The starting design is a 65-residue helical minibinder that rests its second and third helices against a 2Fe-2S ferredoxin-type domain-containing protein from an unclassified Hyphomicrobium. All structures and binding effects are computed, and would need confirming by experiment.

Target sequence: MKIHIYLADGSHFQREAIAGLRLLDLLRMYGFPVKAECGGACVCGTCHIRIPERWQHVLPPPTDEELAKLDDIPTADEASRLACQIETTNEMDGLEFEIQPDSLVQTYWVAG

Starting design: SSEELMEKVENAFIDTFRKMAKAKGISDKQIEKYVKVIRDIFEVNRDNPAEAIAGLFFMVILVLQ

Predicted starting complex, target first:
């Protein structure tokens, strides 16, 4: 299955994905320099992504813990999720999401 | 050529991954799904082998641990 990763500058990356992995783990496999300060533990709040409304129906509902962490993120809105909290499923084939700038280290390199 | 060398490295890595994953009890169907991800890591990093190795190492730890 394929996922579509967007950066805030409009860059777009298409990557092969598999069901049963967290979005955070897929991002790290492909070298996206996301801040995962808790080593991918459940709710560190440093893996902020935004998911378009049309994809919201395939996502698991956020736990109260995820919502509390999102509330601590000033740029978070109703489209915001934590990448460590979303495990991929086959219904997510073609999923689109944007890595938020506050989730990236200051300088990064992503292979095309 | 460096492209031929990278194809040989990719195929050798995948062959080893299949053996290790099968030994861990991962189904052949699921193994081939992981292989698609491995091939994409090699493809998107064809001009940067160090980045390919880093992503593959992380995947191996995650999947085969």
């Amino acid at each position: 299955m394929k996922i579509h990763i967007y950066l805030a500058d409009g860059s777009h990356f298409q990557r092969e994905a598999i069901a049963g992995l967290r979005l955070l783990d897929l991002l790290r496999m492909y070298g996206f320099p996301v801040k995962a300060e808790c080593g991918g533990a459940c709710v560190c709040g440093t893996c902020h992504i935004r998911i378009p409304e049309r994809w919201q129906h395939v996502l698991p509902p956020p736990t109260d813990e995820e919502l509390a962490k999102l509330d601590d993120i000033p740029t978070a809105d109703e489209a915001s999720r934590l990448a460590c909290q979303i495990e991929t499923t086959n219904e997510m084939d073609g999923l689109e999401f944007e890595i938020q700038p506050d989730s990236l280290v200051q300088t990064y390199w992503v292979a095309g | 050529s460096s492209e031929e060398l990278m194809e040989k490295v990719e195929n050798a890595f995948i062959d080893t991954f299949r053996k290790m994953a099968k030994a861990k009890g991962i189904s052949d169907k699921q193994i081939e799904k992981y292989v698609k991800v491995i091939r994409d890591i090699f493809e998107v990093n064809r001009d940067n082998p160090a980045e390919a190795i880093a992503g593959l190492f992380f995947m191996v730890i995650l999947v085969l641990q």

Binder helix 2 runs along target residues R15 to I18 and past target Y30, while helix 3 lies against target D25, R28 and M29. Below, residues belong to the binder unless assigned to the target.

Round 1 tests N48S/F58M. N48 is in a loop with no steady target contact, and F58, in helix 3, meets target D25, R28 and M29. The variant is predicted to bind about as well as the start and is not kept. M58 retains target R28 and M29, suggesting that a flexible hydrophobic chain can replace the ring.

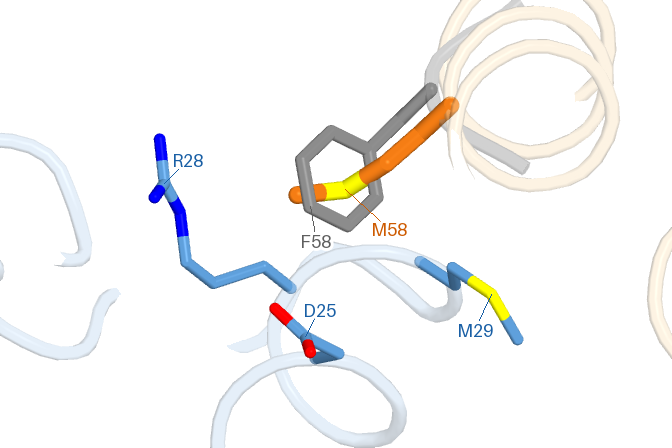
F58M beside target D25, R28 and M29, with the old side chain gray, the new one orange and target residues blue. Each close-up shows one of several predicted models, with close polar atoms joined by dashes; the text counts only contacts that most of the models share.

Round 2 pairs the same F58M with L56A, at a helix 3 position without steady target contact. This binder should bind far more avidly than the start, and it becomes the best design so far. A56 makes no steady contact either, but I41 now reaches target M29. Comparison with round 1 points toward L56A, perhaps through altered packing of the binder's helices, though it is never tested alone.

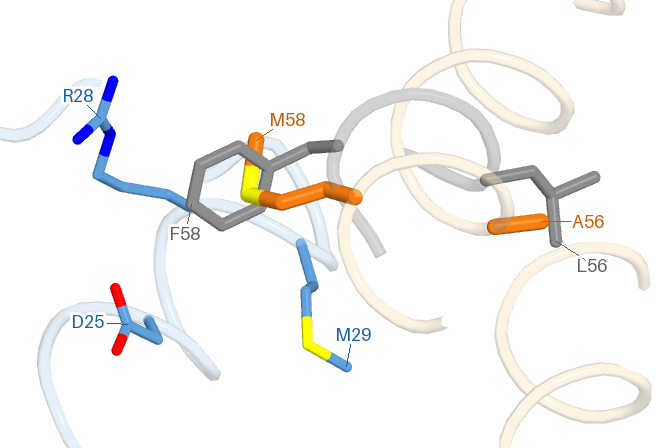
F58M and L56A, with target D25, R28 and M29.

Round 3 makes Q30E/I41V/V44F in helix 2. Q30 grazes target I18, I41 contacts target M29 and Y30, and V44 contacts target R15 and Y30. The modelled complex is much less tight than that of the best design so far. V41 loses target M29 and F44 loses target Y30. Although M58 gains target D25, thinner hydrophobic cover over the other two residues may explain the drop.

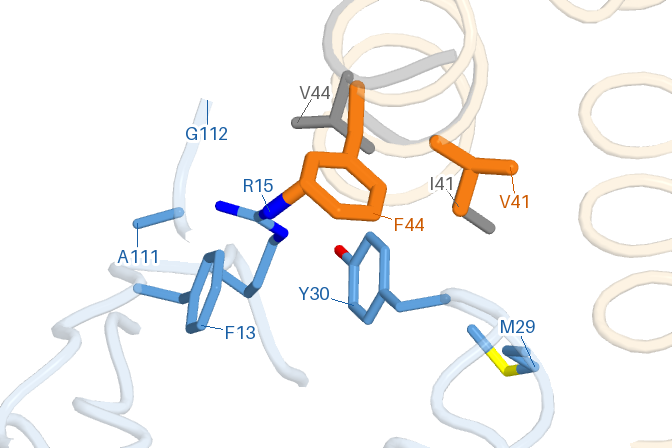
V44F and I41V, with target residues including R15, M29 and Y30.

Round 4 introduces V37E/V44L/E51T. V37, in helix 2, lies on target E16, A17 and I18, V44 on target R15 and Y30, and E51, in helix 3, brushes target G31. With these swaps, the design is predicted to be a far weaker binder. No reliable bound arrangement emerges. One possible cause is a carboxylate placed on a largely nonpolar patch beside target E16.

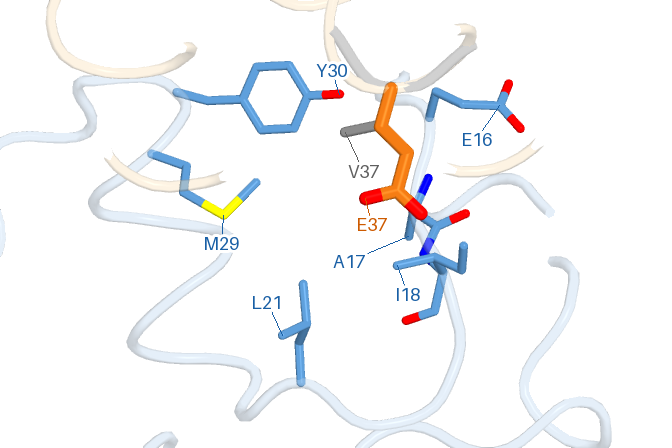
V37E overlaid on the earlier design's pose, with target residues including E16, A17 and I18.

Round 5 tests N11D/I41L/M59F. N11, in helix 1, has no steady target contact, I41 touches target M29 and Y30, and M59, in helix 3, touches target M29. The computed result is an improvement, and all three substitutions are carried forward. L41 keeps the same partners, D11 stays off the interface, and F59 spans target I18, L21 and M29. A ring bridging these hydrophobic side chains is a plausible source of the gain, though its share is not isolated.

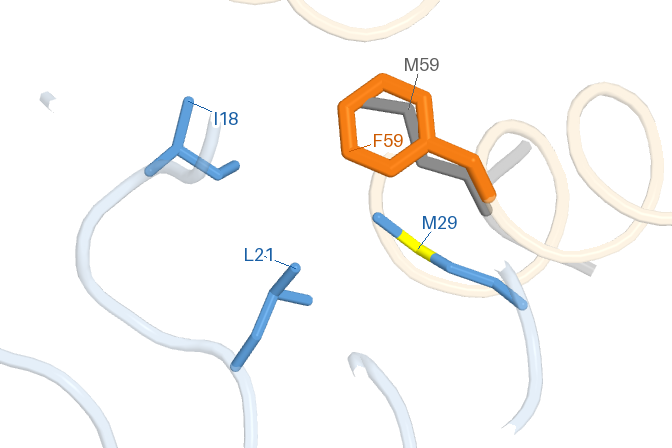
M59F with target I18, L21 and M29.

Round 6 makes G55V/M58W/F59I in helix 3. G55 grazes target M29, M58 now lies on target D25, R28 and M29, and F59 covers target I18, L21 and M29. The variant is predicted to bind far worse, and its placement is uncertain. Added bulk at 55 and 58 may crowd target M29, while isoleucine lacks the reach of the ring.

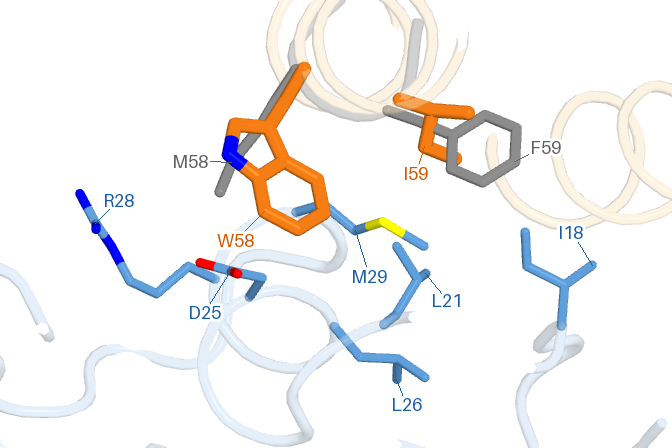
M58W and F59I overlaid on the earlier design's pose, with target residues including L21, R28 and M29.

Round 7 tests V37M/D40E/L41F in helix 2. V37 touches target E16 and A17, and L41 touches target M29 and Y30. D40 hydrogen-bonds to the backbone of target E16 and to target Y30. This binder should bind much less avidly than the best design so far. M37 adds target I18 and Y30, and F41 keeps its partners, but E40 loses the hydrogen bond to target Y30. The longer acid may fit this polar site poorly.

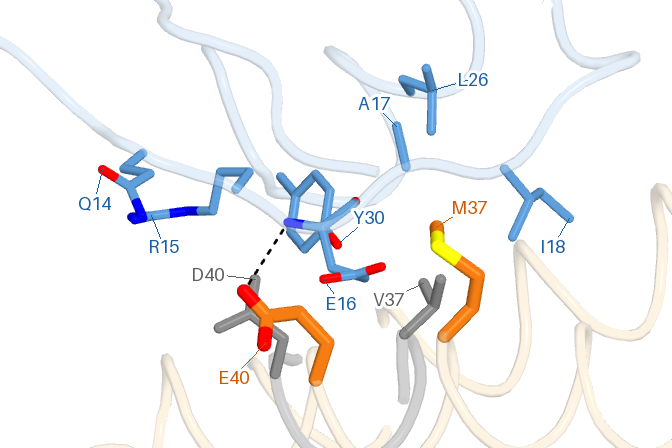
V37M and D40E, with target residues including E16, I18 and Y30.

Round 8 combines D40E, again at that hydrogen-bonding position, with E51Q/G55D. E51 now has no steady contact, and G55 skims target M29. The complex is computed to be far less tight. E40 again loses the bond to target Y30, and its charge sits close to that of target E16. M58 loses target R28, while V63 gains target L21. The recurring loss suggests that aspartate's length matters, although D55 beside a methionine may also cost something.

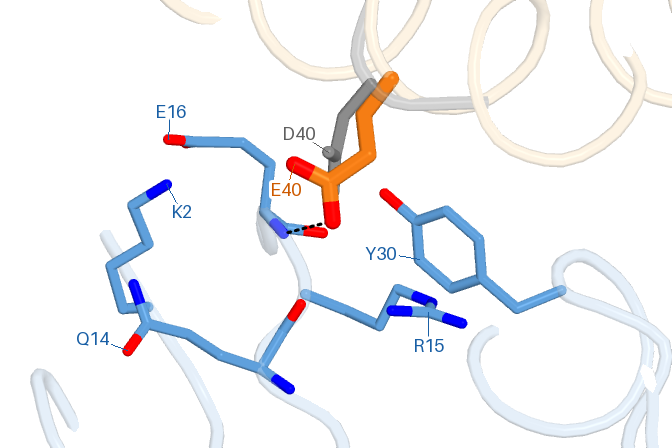
D40E with target residues including R15, E16 and Y30.

Round 9 introduces K33E/F59Y/L62F. K33, in helix 2, brushes target I18, F59 sits on the hydrophobic patch around target L21, and L62, in helix 3, meets target D25. The swaps leave a far weaker predicted binder with no dependable pose. A hydroxyl may be hard to bury in that patch, or F62 may be too bulky.

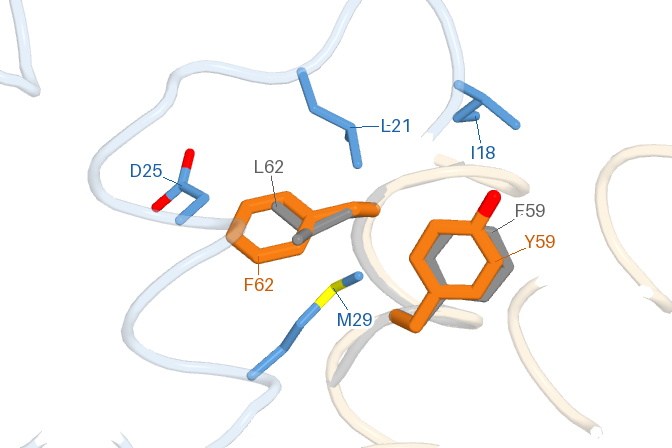
F59Y and L62F overlaid on the earlier design's pose, with target I18, L21, D25 and M29.

Round 10 tests K33Y/K36N, where K33 grazes target I18 and K36, also in helix 2, lies against target E16. The prediction is a regression from the best design so far. Both new residues keep the same partners, so contacts do not explain it. Removing positive charge near target E16 is one possibility.

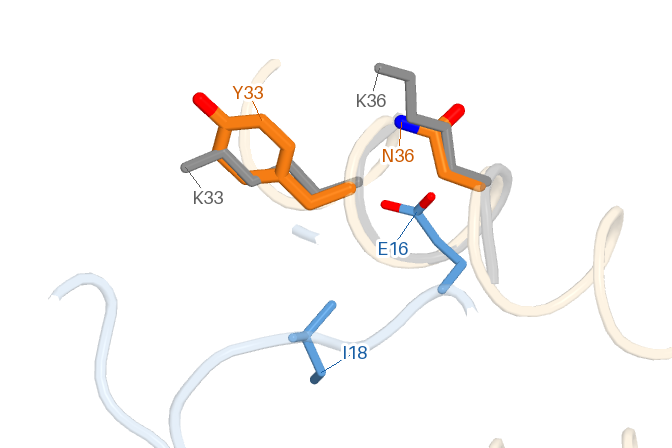
K36N and K33Y, with target E16 and I18.

Round 11 makes L41Y/V44Y/G55M. L41 and V44 flank target Y30, and L41 and G55 adjoin target M29. The variant is predicted to bind far worse and has no well-defined position on the target. All three side chains grow, which probably overfills the space around these target residues.

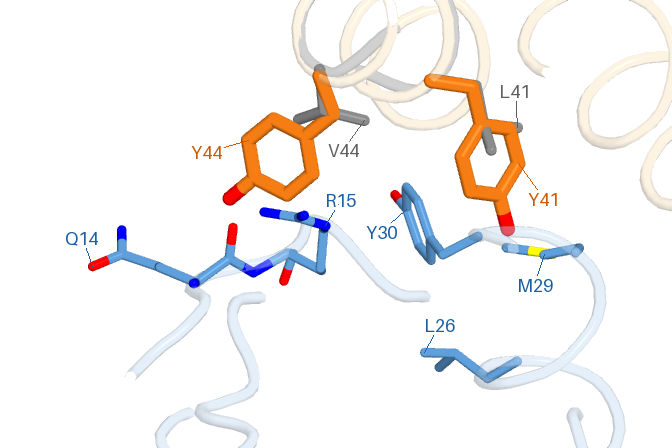
V44Y and L41Y overlaid on the earlier design's pose, with target residues including R15, M29 and Y30.

Round 12 tests G55W/M58F. G55 is in slight contact with target M29, and M58 covers target D25, R28 and M29. This binder should bind far less avidly. W55 reaches target R28 and M29, but F58 keeps only target M29, and D40 loses its bond to target Y30. Because phenylalanine at 58 appears tolerated in the start, the tryptophan is the likelier disruption.

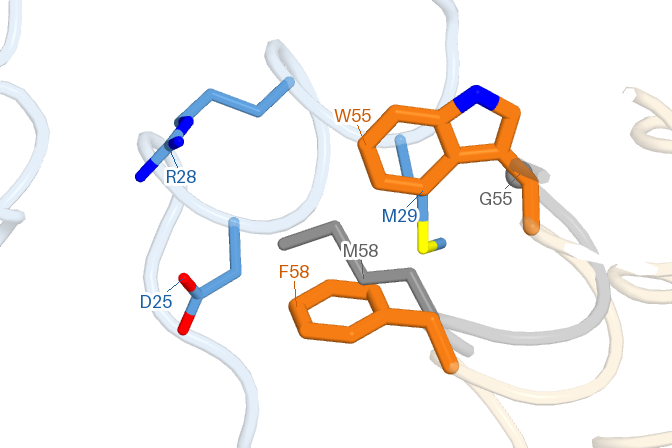
M58F and G55W, with target D25, R28 and M29.

Round 13 introduces D40Y/L41M, replacing the hydrogen-bonding aspartate and the leucine on target M29 and Y30. The modelled complex is much less tight, and its geometry is unreliable. Tyrosine is probably too large to reproduce the short links from D40 to target E16 and Y30.

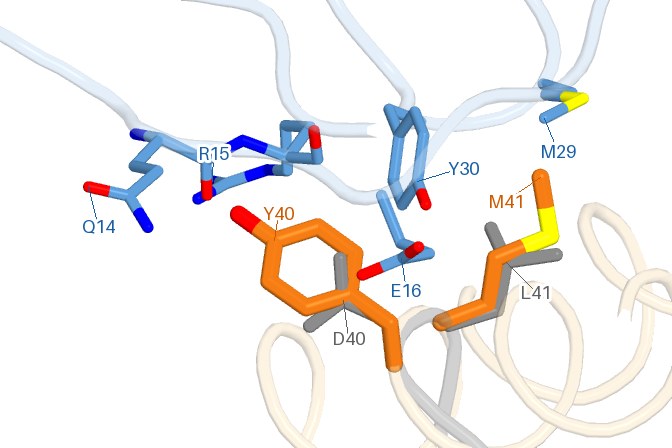
D40Y and L41M overlaid on the earlier design's pose, with target residues including E16, M29 and Y30.

Round 14 tests M58H/F59V, at the positions that together cover target I18, L21, D25, R28 and M29. With these swaps, the binder is expected to be far weaker. Both new residues touch only target M29. A more polar ring and a short branched chain apparently leave the surrounding surface uncovered.

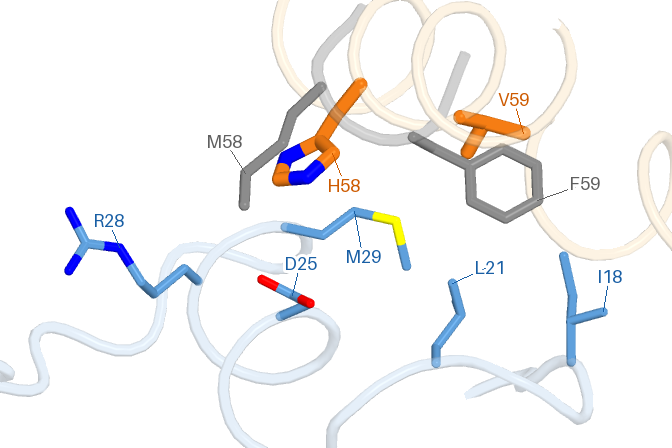
M58H and F59V, with target I18, L21, D25, R28 and M29.

Round 15 makes L41M/F59Y/V63D. L41 and F59 share target M29, and V63, in helix 3, lightly touches target I18 and L21 alongside F59. The computed outcome is a large regression, without a trustworthy pose. A hydroxyl and a carboxylate near the same hydrophobic patch are likely to be costly, although L41M may contribute.

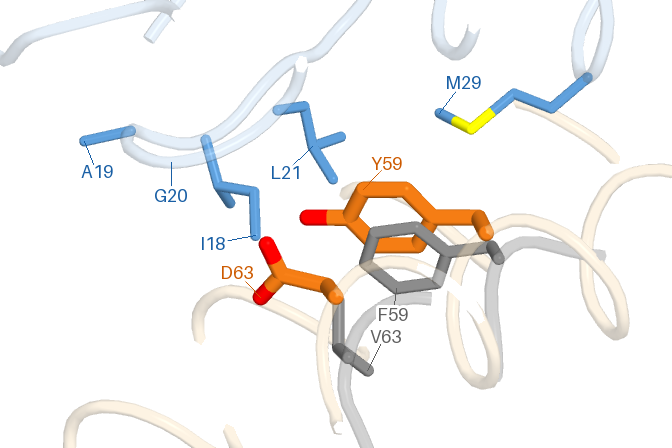
F59Y and V63D overlaid on the earlier design's pose, with target residues including I18, L21 and M29.

Round 16 tests K33E/D47H. K33 skims target I18, and D47, in a loop, has no steady contact. The variant is predicted to bind about as well as the best design so far and is not kept. E33 brushes target M1 and I18, and H47 stays clear. This tolerance suggests that the loss in round 9 comes mainly from F59Y, L62F or both.

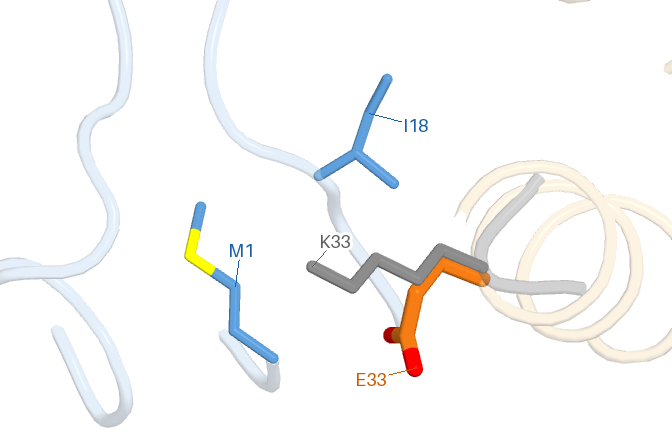
K33E with target M1 and I18.

The best design overall is that of round 5, carrying N11D/I41L/L56A/F58M/M59F. It has a confidently modelled interface and is predicted to bind far better than the start.

Final design: SSEELMEKVEDAFIDTFRKMAKAKGISDKQIEKYVKVIRDLFEVNRDNPAEAIAGAFMFVILVLQ

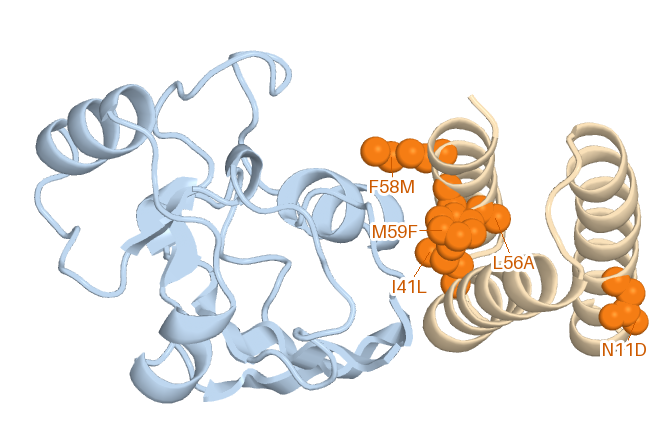
The final complex, with the target pale blue, the binder pale orange and side chains that differ from the start as orange spheres.

The predictions favor close hydrophobic cover of target I18, L21, M29 and Y30, with a short polar anchor alongside. Since substitutions are tested in groups, the preferences at single positions remain inferences. On helix 2, they point to aspartate at 40 for hydrogen bonds to target Y30 and the backbone of target E16, compact aliphatic residues at 37, 41 and 44, and probably lysine at 36, with Y34 resting on target I18. On helix 3, they favor phenylalanine at 59, methionine or possibly phenylalanine at 58, leucine at 62, glycine at 55 and alanine at the noncontacting position 56. They disfavor a longer side chain at 40, added bulk at 41, 44 or 55, a small or hydroxyl-bearing residue at 59, and acidic residues at 37 or 63.